Changing a nanobody against the UPF0102 protein CL565_03180

The target was the bacterial UPF0102 protein CL565_03180.

Target sequence: MRKSSYRTGLLAEAFAKWFLRAKGYRILAQRYKVRGGEIDIVASRGKVLAFVEVKARASKELAAYAITEKGKKRMTTAVKTWLMKHPEEARKVIRYDAMLIKLPFFIKHLDNAWMD

Starting nanobody, numbered sequentially rather than by an antibody scheme: QVQLVESGGGLVQPGGSLRLSCAASGIIGDILNMGWYRQAPGKQRELVARSYIGGSTDYADSVKGRFTISRDNDKSTVYLQMNSLKPEDTAVYYCNINTLNVRRFRFEESWGQGTQVTVSS

Predicted starting complex, target first:
Amino acid sequence: MRKSSYRTGLLAEAFAKWFLRAKGYRILAQRYKVRGGEIDIVASRGKVLAFVEVKARASKELAAYAITEKGKKRMTTAVKTWLMKHPEEARKVIRYDAMLIKLPFFIKHLDNAWMD
Amino acid sequence: QVQLVESGGGLVQPGGSLRLSCAASGIIGDILNMGWYRQAPGKQRELVARSYIGGSTDYADSVKGRFTISRDNDKSTVYLQMNSLKPEDTAVYYCNINTLNVRRFRFEESWGQGTQVTVSS
Repeated sequence: MRKSSYRTGLLAEAFAKWFLRAKGYRILAQRYKVRGGEIDIVASRGKVLAFVEVKARASKELAAYAITEKGKKRMTTAVKTWLMKHPEEARKVIRYDAMLIKLPFFIKHLDNAWMD
Repeated sequence: QVQLVESGGGLVQPGGSLRLSCAASGIIGDILNMGWYRQAPGKQRELVARSYIGGSTDYADSVKGRFTISRDNDKSTVYLQMNSLKPEDTAVYYCNINTLNVRRFRFEESWGQGTQVTVSS
């Protein structure tokens, strides 16, 4: 059970990276972790910088967009840290994206998933 | 909601100087960048200067060496020191801010109403 859950998450992130590369993105970081924060994938394409959260076994309902208050704080902390440490990337158009993955065949990439 | 109040515009002779200021209030979250754009009649709005989180800055090529962007100690006010002004600098100057709103979990962009700068003899 624990092994299966972790393995599903790792496979989902691998698929997410492959899918982003197929769309022309360059992966700048994966599993970026800082004190108090984390980001699943940081990717860029042209003038766009995307901070991507990968949701494996995601529901198609609004819950796929729900992030706990702790999760929001963790992601924003990591985003701030990334931007402070990568000034050339801070000049890009910044997006929060989500990737909903239900193995083996469902992949959905949502641009600007939280920037209405 | 973020509110931006611009000041410091006006009429000045070529070679003169002006200092624009933009005071931001109502900020929820963190400032990612603040800056100035300008738009002359019949032209597209263009970036003039921008200050980013972490301290780096950008300038339009046409203003490098003449304009300096800075921020006050509390970082809620951004300034544009404009020296050696030319008639080509005549435009409405707009303050722009981008913030990361943790409560709404989104990036938010806000614009000022603009301040006129006119360089004429």

The structures and binding effects described here were all inferred by computation, and none was measured.

The first variant carried D58F, in the binder's CDR2 loop, where the aspartate lay against target R91 and formed a salt bridge with it. The prediction was that D58F weakened binding, so the starting design was kept. The variant could not be placed on the target with confidence, which left its contacts unknown. A phenyl ring can lie against an arginine but offers no opposite charge, so loss of the salt bridge was a likely cause.

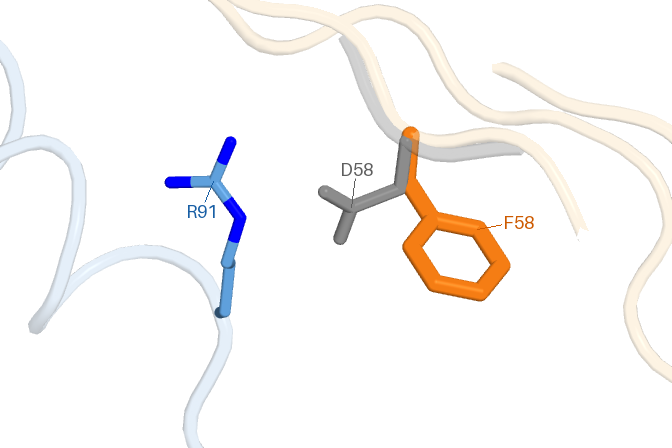
D58F is laid onto the earlier design's pose near target R91, with the old side chain in gray, the new one in orange and the target in blue. These views use one predicted model apiece and draw its polar contacts as dashes; the text follows the consensus of the predictions, so the two can differ.

The next variant combined G54N in CDR2 with L100I in CDR3. Binder G54 only grazed target M84, while L100 rested on target T76. Introducing the pair gave a decline in predicted binding, and neither change was kept. No reliable pose emerged. Glycine permits backbone angles that most residues disfavor, and isoleucine branches closer to the backbone than leucine, so either change might have disturbed its loop.

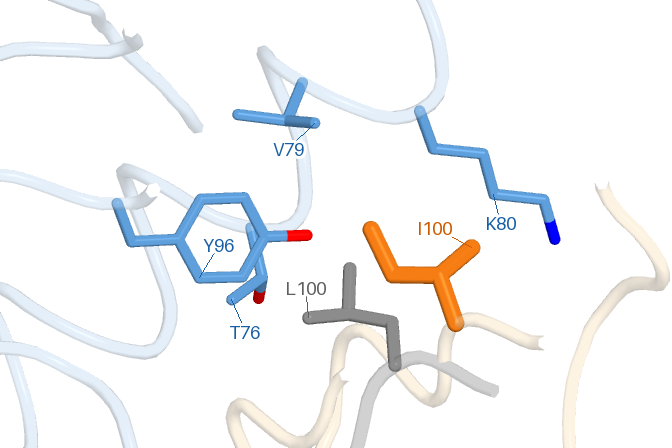
L100I is shown with target T76, V79, K80 and Y96.

D58Y was then paired with V102T. Binder D58 was the charged partner of target R91, and V102 in CDR3 sat against target T76. Of the two designs, the starting one was predicted to bind better, and it stayed. The variant's placement was uncertain. Tyrosine, like phenylalanine, removed the negative charge at position 58, which suggested a shared cause, although making position 102 more polar could also have contributed.

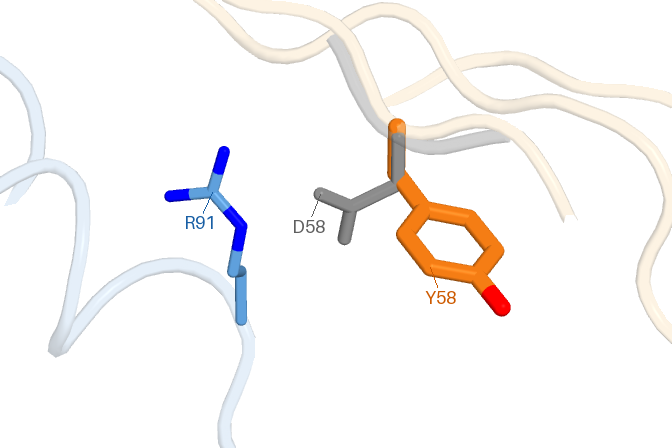
D58Y is laid onto the earlier design's pose beside target R91.

Another variant changed two CDR3 neighbors, through R106Y and F107I. Binder R106 brushed target W114, M115 and D116, and F107 lay on a hydrophobic patch formed by target V79, I94 and Y96. The modelled interface was worse than that of the starting design, and both changes were dropped. Without a dependable pose, losing the arginine at 106 and losing the ring at 107 both remained possible explanations.

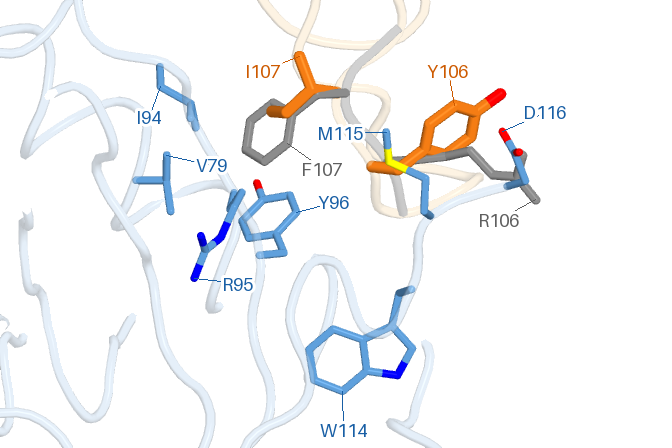
R106Y and F107I are shown with target V79, I94, Y96, W114, M115 and D116.

R106M was tried alone, replacing the arginine that skimmed the target's C-terminal residues. The calculation suggested that it weakened binding, and it was set aside. No bound arrangement could be trusted. Methionine is long and flexible but lacks arginine's guanidinium tip, so that group probably mattered, perhaps for pairing with the nearby target D116.

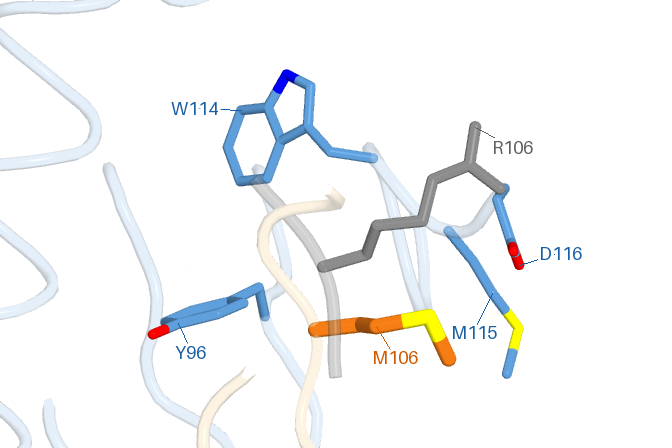
R106M is shown with target Y96, W114, M115 and D116.

R106F came next, together with F107I, again replacing the arginine beside the target's C-terminus and the ring on its hydrophobic patch. Making these changes lowered predicted binding, and the starting design remained. The new contacts could not be established. All three variants lacking R106 had now fared worse, so isoleucine at 107 was not necessarily to blame.

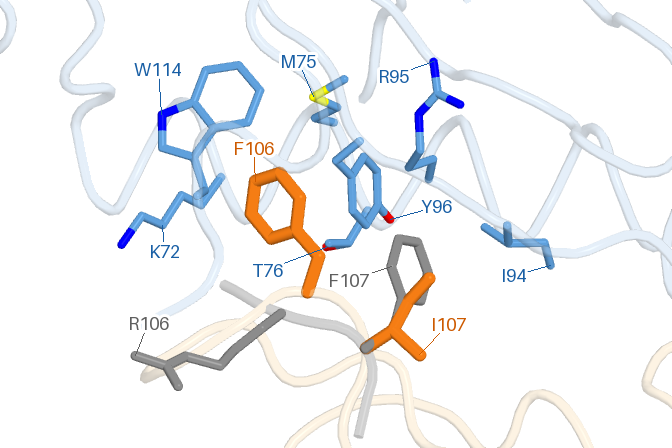
R106F and F107I are shown with target M75, T76, I94, Y96 and W114.

N33W put a large aromatic side chain into CDR1, where the asparagine had no consistent contact with the target. Between this variant and the starting design, the better predicted binder was the variant, which became the best design so far. The tryptophan made only glancing contact with target A90, too little to explain the gain. It may have steadied the binder's own loops.

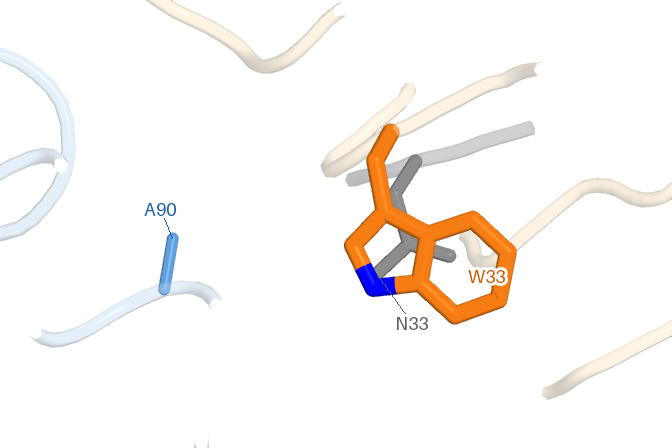
N33W is shown with target A90.

With W33 in place, the next change was R106K. In this background the binder's arginine rested against target M115. The computed interface was far worse than that of the best design so far, and arginine was retained. The lysine variant found no convincing position on the target. Since lysine is also positive, charge alone was apparently not enough. Arginine's flat tip, longer reach and additional hydrogen-bond donors may all have suited this site.

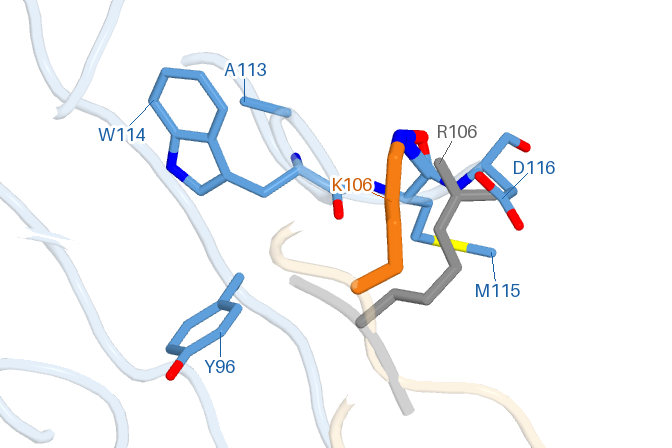
R106K is shown with target Y96, W114, M115 and D116.

L100T replaced a CDR3 leucine that now lay against target T76, K80 and Y96. It was predicted to weaken binding greatly and was not kept. The pose was too uncertain to show what the threonine touched. A shorter, more polar side chain may have given up packing that this particular version of the loop relied on.

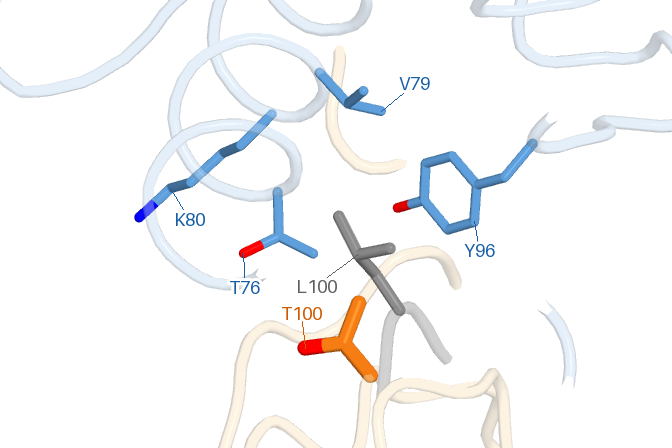
L100T is shown with target T76, V79, K80 and Y96.

The following variant combined D30P and L32F in CDR1 with L100I. Binder D30 lay against target K80 and formed a salt bridge with it, L32 touched target L83, and L100 met target T76, K80 and Y96. Together the changes brought a steep decline in predicted binding, and all were discarded. There was no reliable pose to inspect. Proline removes the charge and restricts the backbone, phenylalanine needs more room, and isoleucine alters the packing shape, but their effects could not be separated.

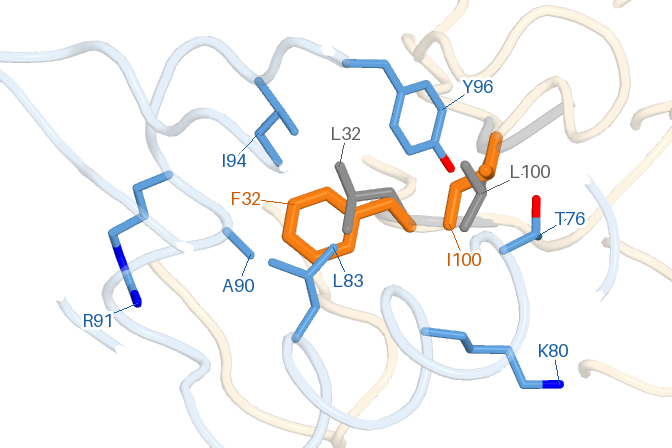
L32F and L100I are laid onto the earlier design's pose near target T76, K80, L83, A90, I94 and Y96.

L32I, T57V and F107A then changed one residue in each CDR. Binder L32 sat on target L83, T57 lightly touched target R91, and F107 now lay against target F51, I94 and Y96. Of the two designs compared, the variant was expected to bind better, and it became the best design so far with all three changes.

Binder I32 kept the contact with target L83 and also reached A90 and I94, while V57 had no lasting target contact. The small A107 retained only target I94, and binder L100 exchanged its contact with target Y96 for one with V79. Broader hydrophobic packing at position 32 was a plausible source of the gain, though no change was isolated. The result did suggest that the ring at 107 was dispensable in this setting.

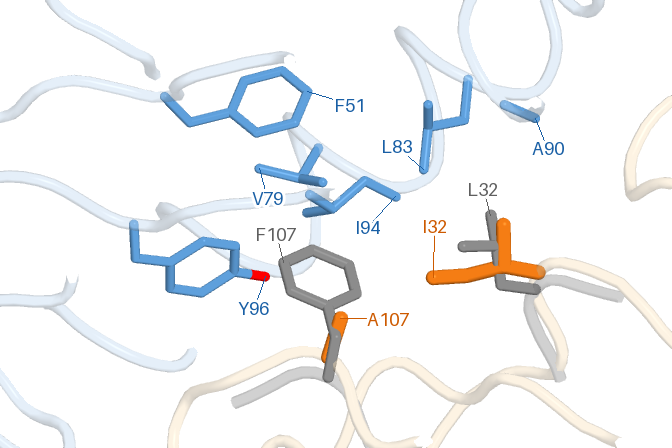
L32I and F107A are shown with target F51, V79, L83, A90, I94 and Y96.

D58Y was next made alone on this design, in which the aspartate still formed its salt bridge with target R91. The predicted interface came out worse, so D58 stayed. The tyrosine only grazed R91. Together with D58F, this supported the inference that an aromatic ring was a poor substitute for a negative charge opposite that arginine.

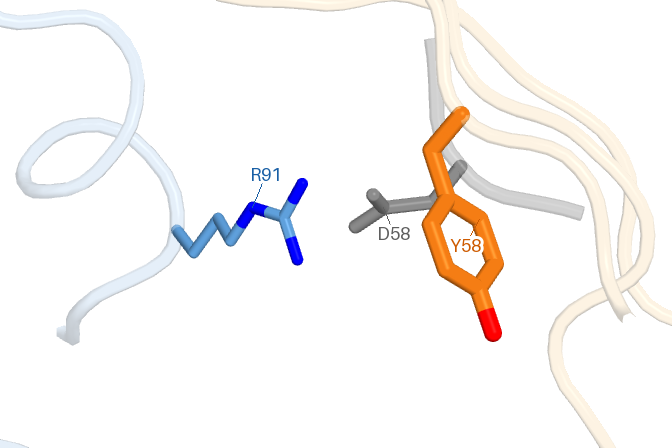
D58Y is shown with target R91.

I53W enlarged a CDR2 residue that nestled against L83 and M84 on a target helix. The forecast was much weaker binding, and isoleucine was kept. The variant could not be positioned with any certainty. Both side chains are hydrophobic, so size and shape were the likelier problem, with the broad indole ring perhaps unable to fit against the helix.

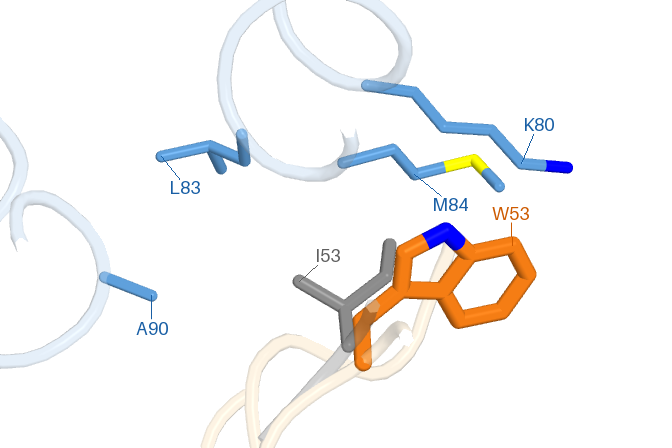
I53W is laid onto the earlier design's pose near target K80, L83, M84 and A90.

W33Q and V57T revisited two altered positions. Binder W33 just brushed target A90, and V57 had no regular partner on the target. Introducing both reduced predicted binding, and neither was carried forward. Binder Q33 formed a hydrogen bond to the backbone of target A90, and T57 regained its light touch on target R91. These added contacts did not explain the decline. A new hydrogen bond must repay the cost of displacing water, and any support the tryptophan gave the binder's loops may also have been lost.

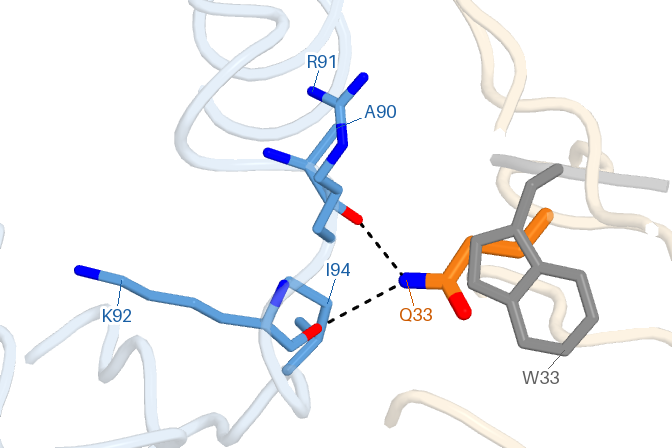
W33Q is shown with target A90, R91, K92 and I94.

S56T added a methyl group to a CDR2 serine that skimmed target P87. Neither the variant nor the best design so far was clearly the better predicted binder, so serine remained. The threonine made faint contacts with target P87 and R91. It kept the hydroxyl, and its extra methyl probably buried too little surface to matter.

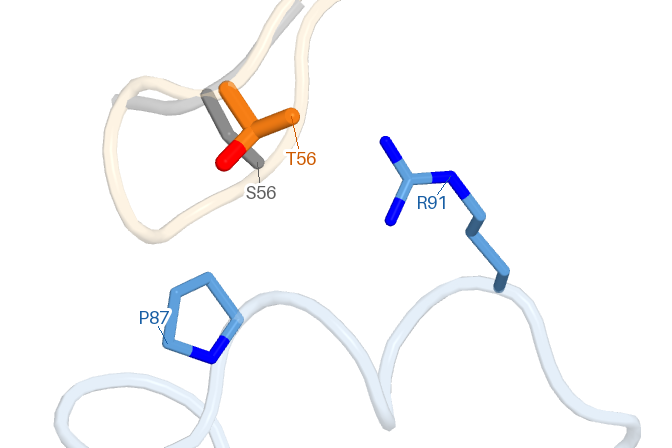
S56T is shown with target P87 and R91.

L100T was then combined with R103E, both in CDR3. Binder L100 rested on target T76, V79 and K80, while R103 only just reached target K72. The modelled interface was better than that of the best design so far, and both changes were adopted. Binder T100 made light contacts with target T76, V79 and Y96. Binder E103 engaged target K72 through a backbone hydrogen bond, and its neighbor V102 gained packing against the same lysine.

Replacing a positive side chain with a negative one near K72 may have eased repulsion and let the loop settle. L100T alone had been strongly unfavorable earlier, so its effect probably depended on its surroundings. Either R103E compensated for it or the intervening changes made threonine acceptable, but R103E was never tested alone.

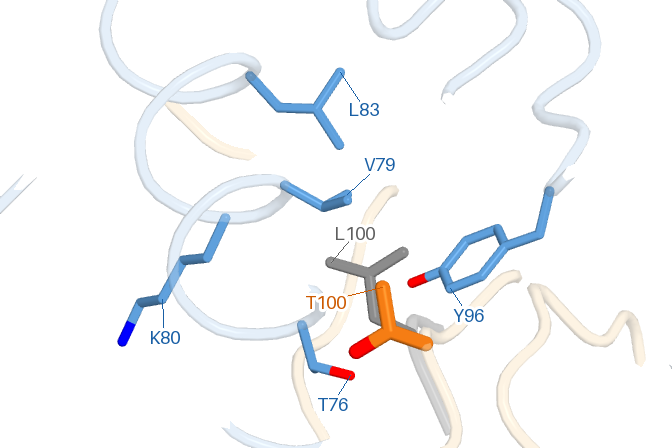
L100T is shown with target T76, V79, K80, L83 and Y96.

This variant was the best design overall, carrying L32I, N33W, T57V, L100T, R103E and F107A. It was predicted to bind far better than the starting nanobody, and its interface was modelled with confidence.

Final nanobody sequence: QVQLVESGGGLVQPGGSLRLSCAASGIIGDIIWMGWYRQAPGKQRELVARSYIGGSVDYADSVKGRFTISRDNDKSTVYLQMNSLKPEDTAVYYCNINTTNVERFRAEESWGQGTQVTVSS

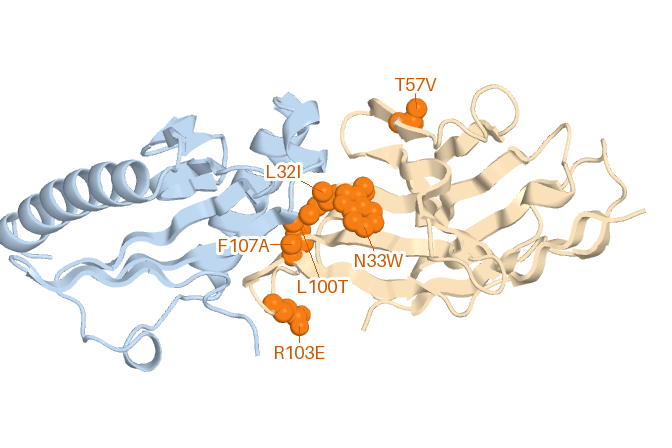
The whole final complex is shown with the target in pale blue, the binder in pale orange and the side chains that differ from the start as orange spheres.

Against this target, the predictions favored hydrophobic packing supported by matched charges. Binder I32 lay on target L83 and A90, I53 on target L83 and M84, and V102 on target K72, K73 and T76, all positions filled by compact aliphatic side chains. Binder Y52 covered target A90 and R91, and F105 reached target I67, K72, M75, Y96 and W114, although neither aromatic was varied. Tryptophan was favored at binder position 33 despite little direct contact, and alanine sufficed at 107 against target I94.

The favored design placed acidic residues at binder positions 30, 58 and 103, near target K80, R91 and K72 respectively, with the clearest evidence at 58. Binder S56 added a hydrogen bond to target R91, and binder R104 and R106 both formed salt bridges with target D116. The predictions argued against aromatics at 58, tryptophan at 53 and every replacement tried for R106, even lysine, and they accepted threonine at 100 only alongside other changes.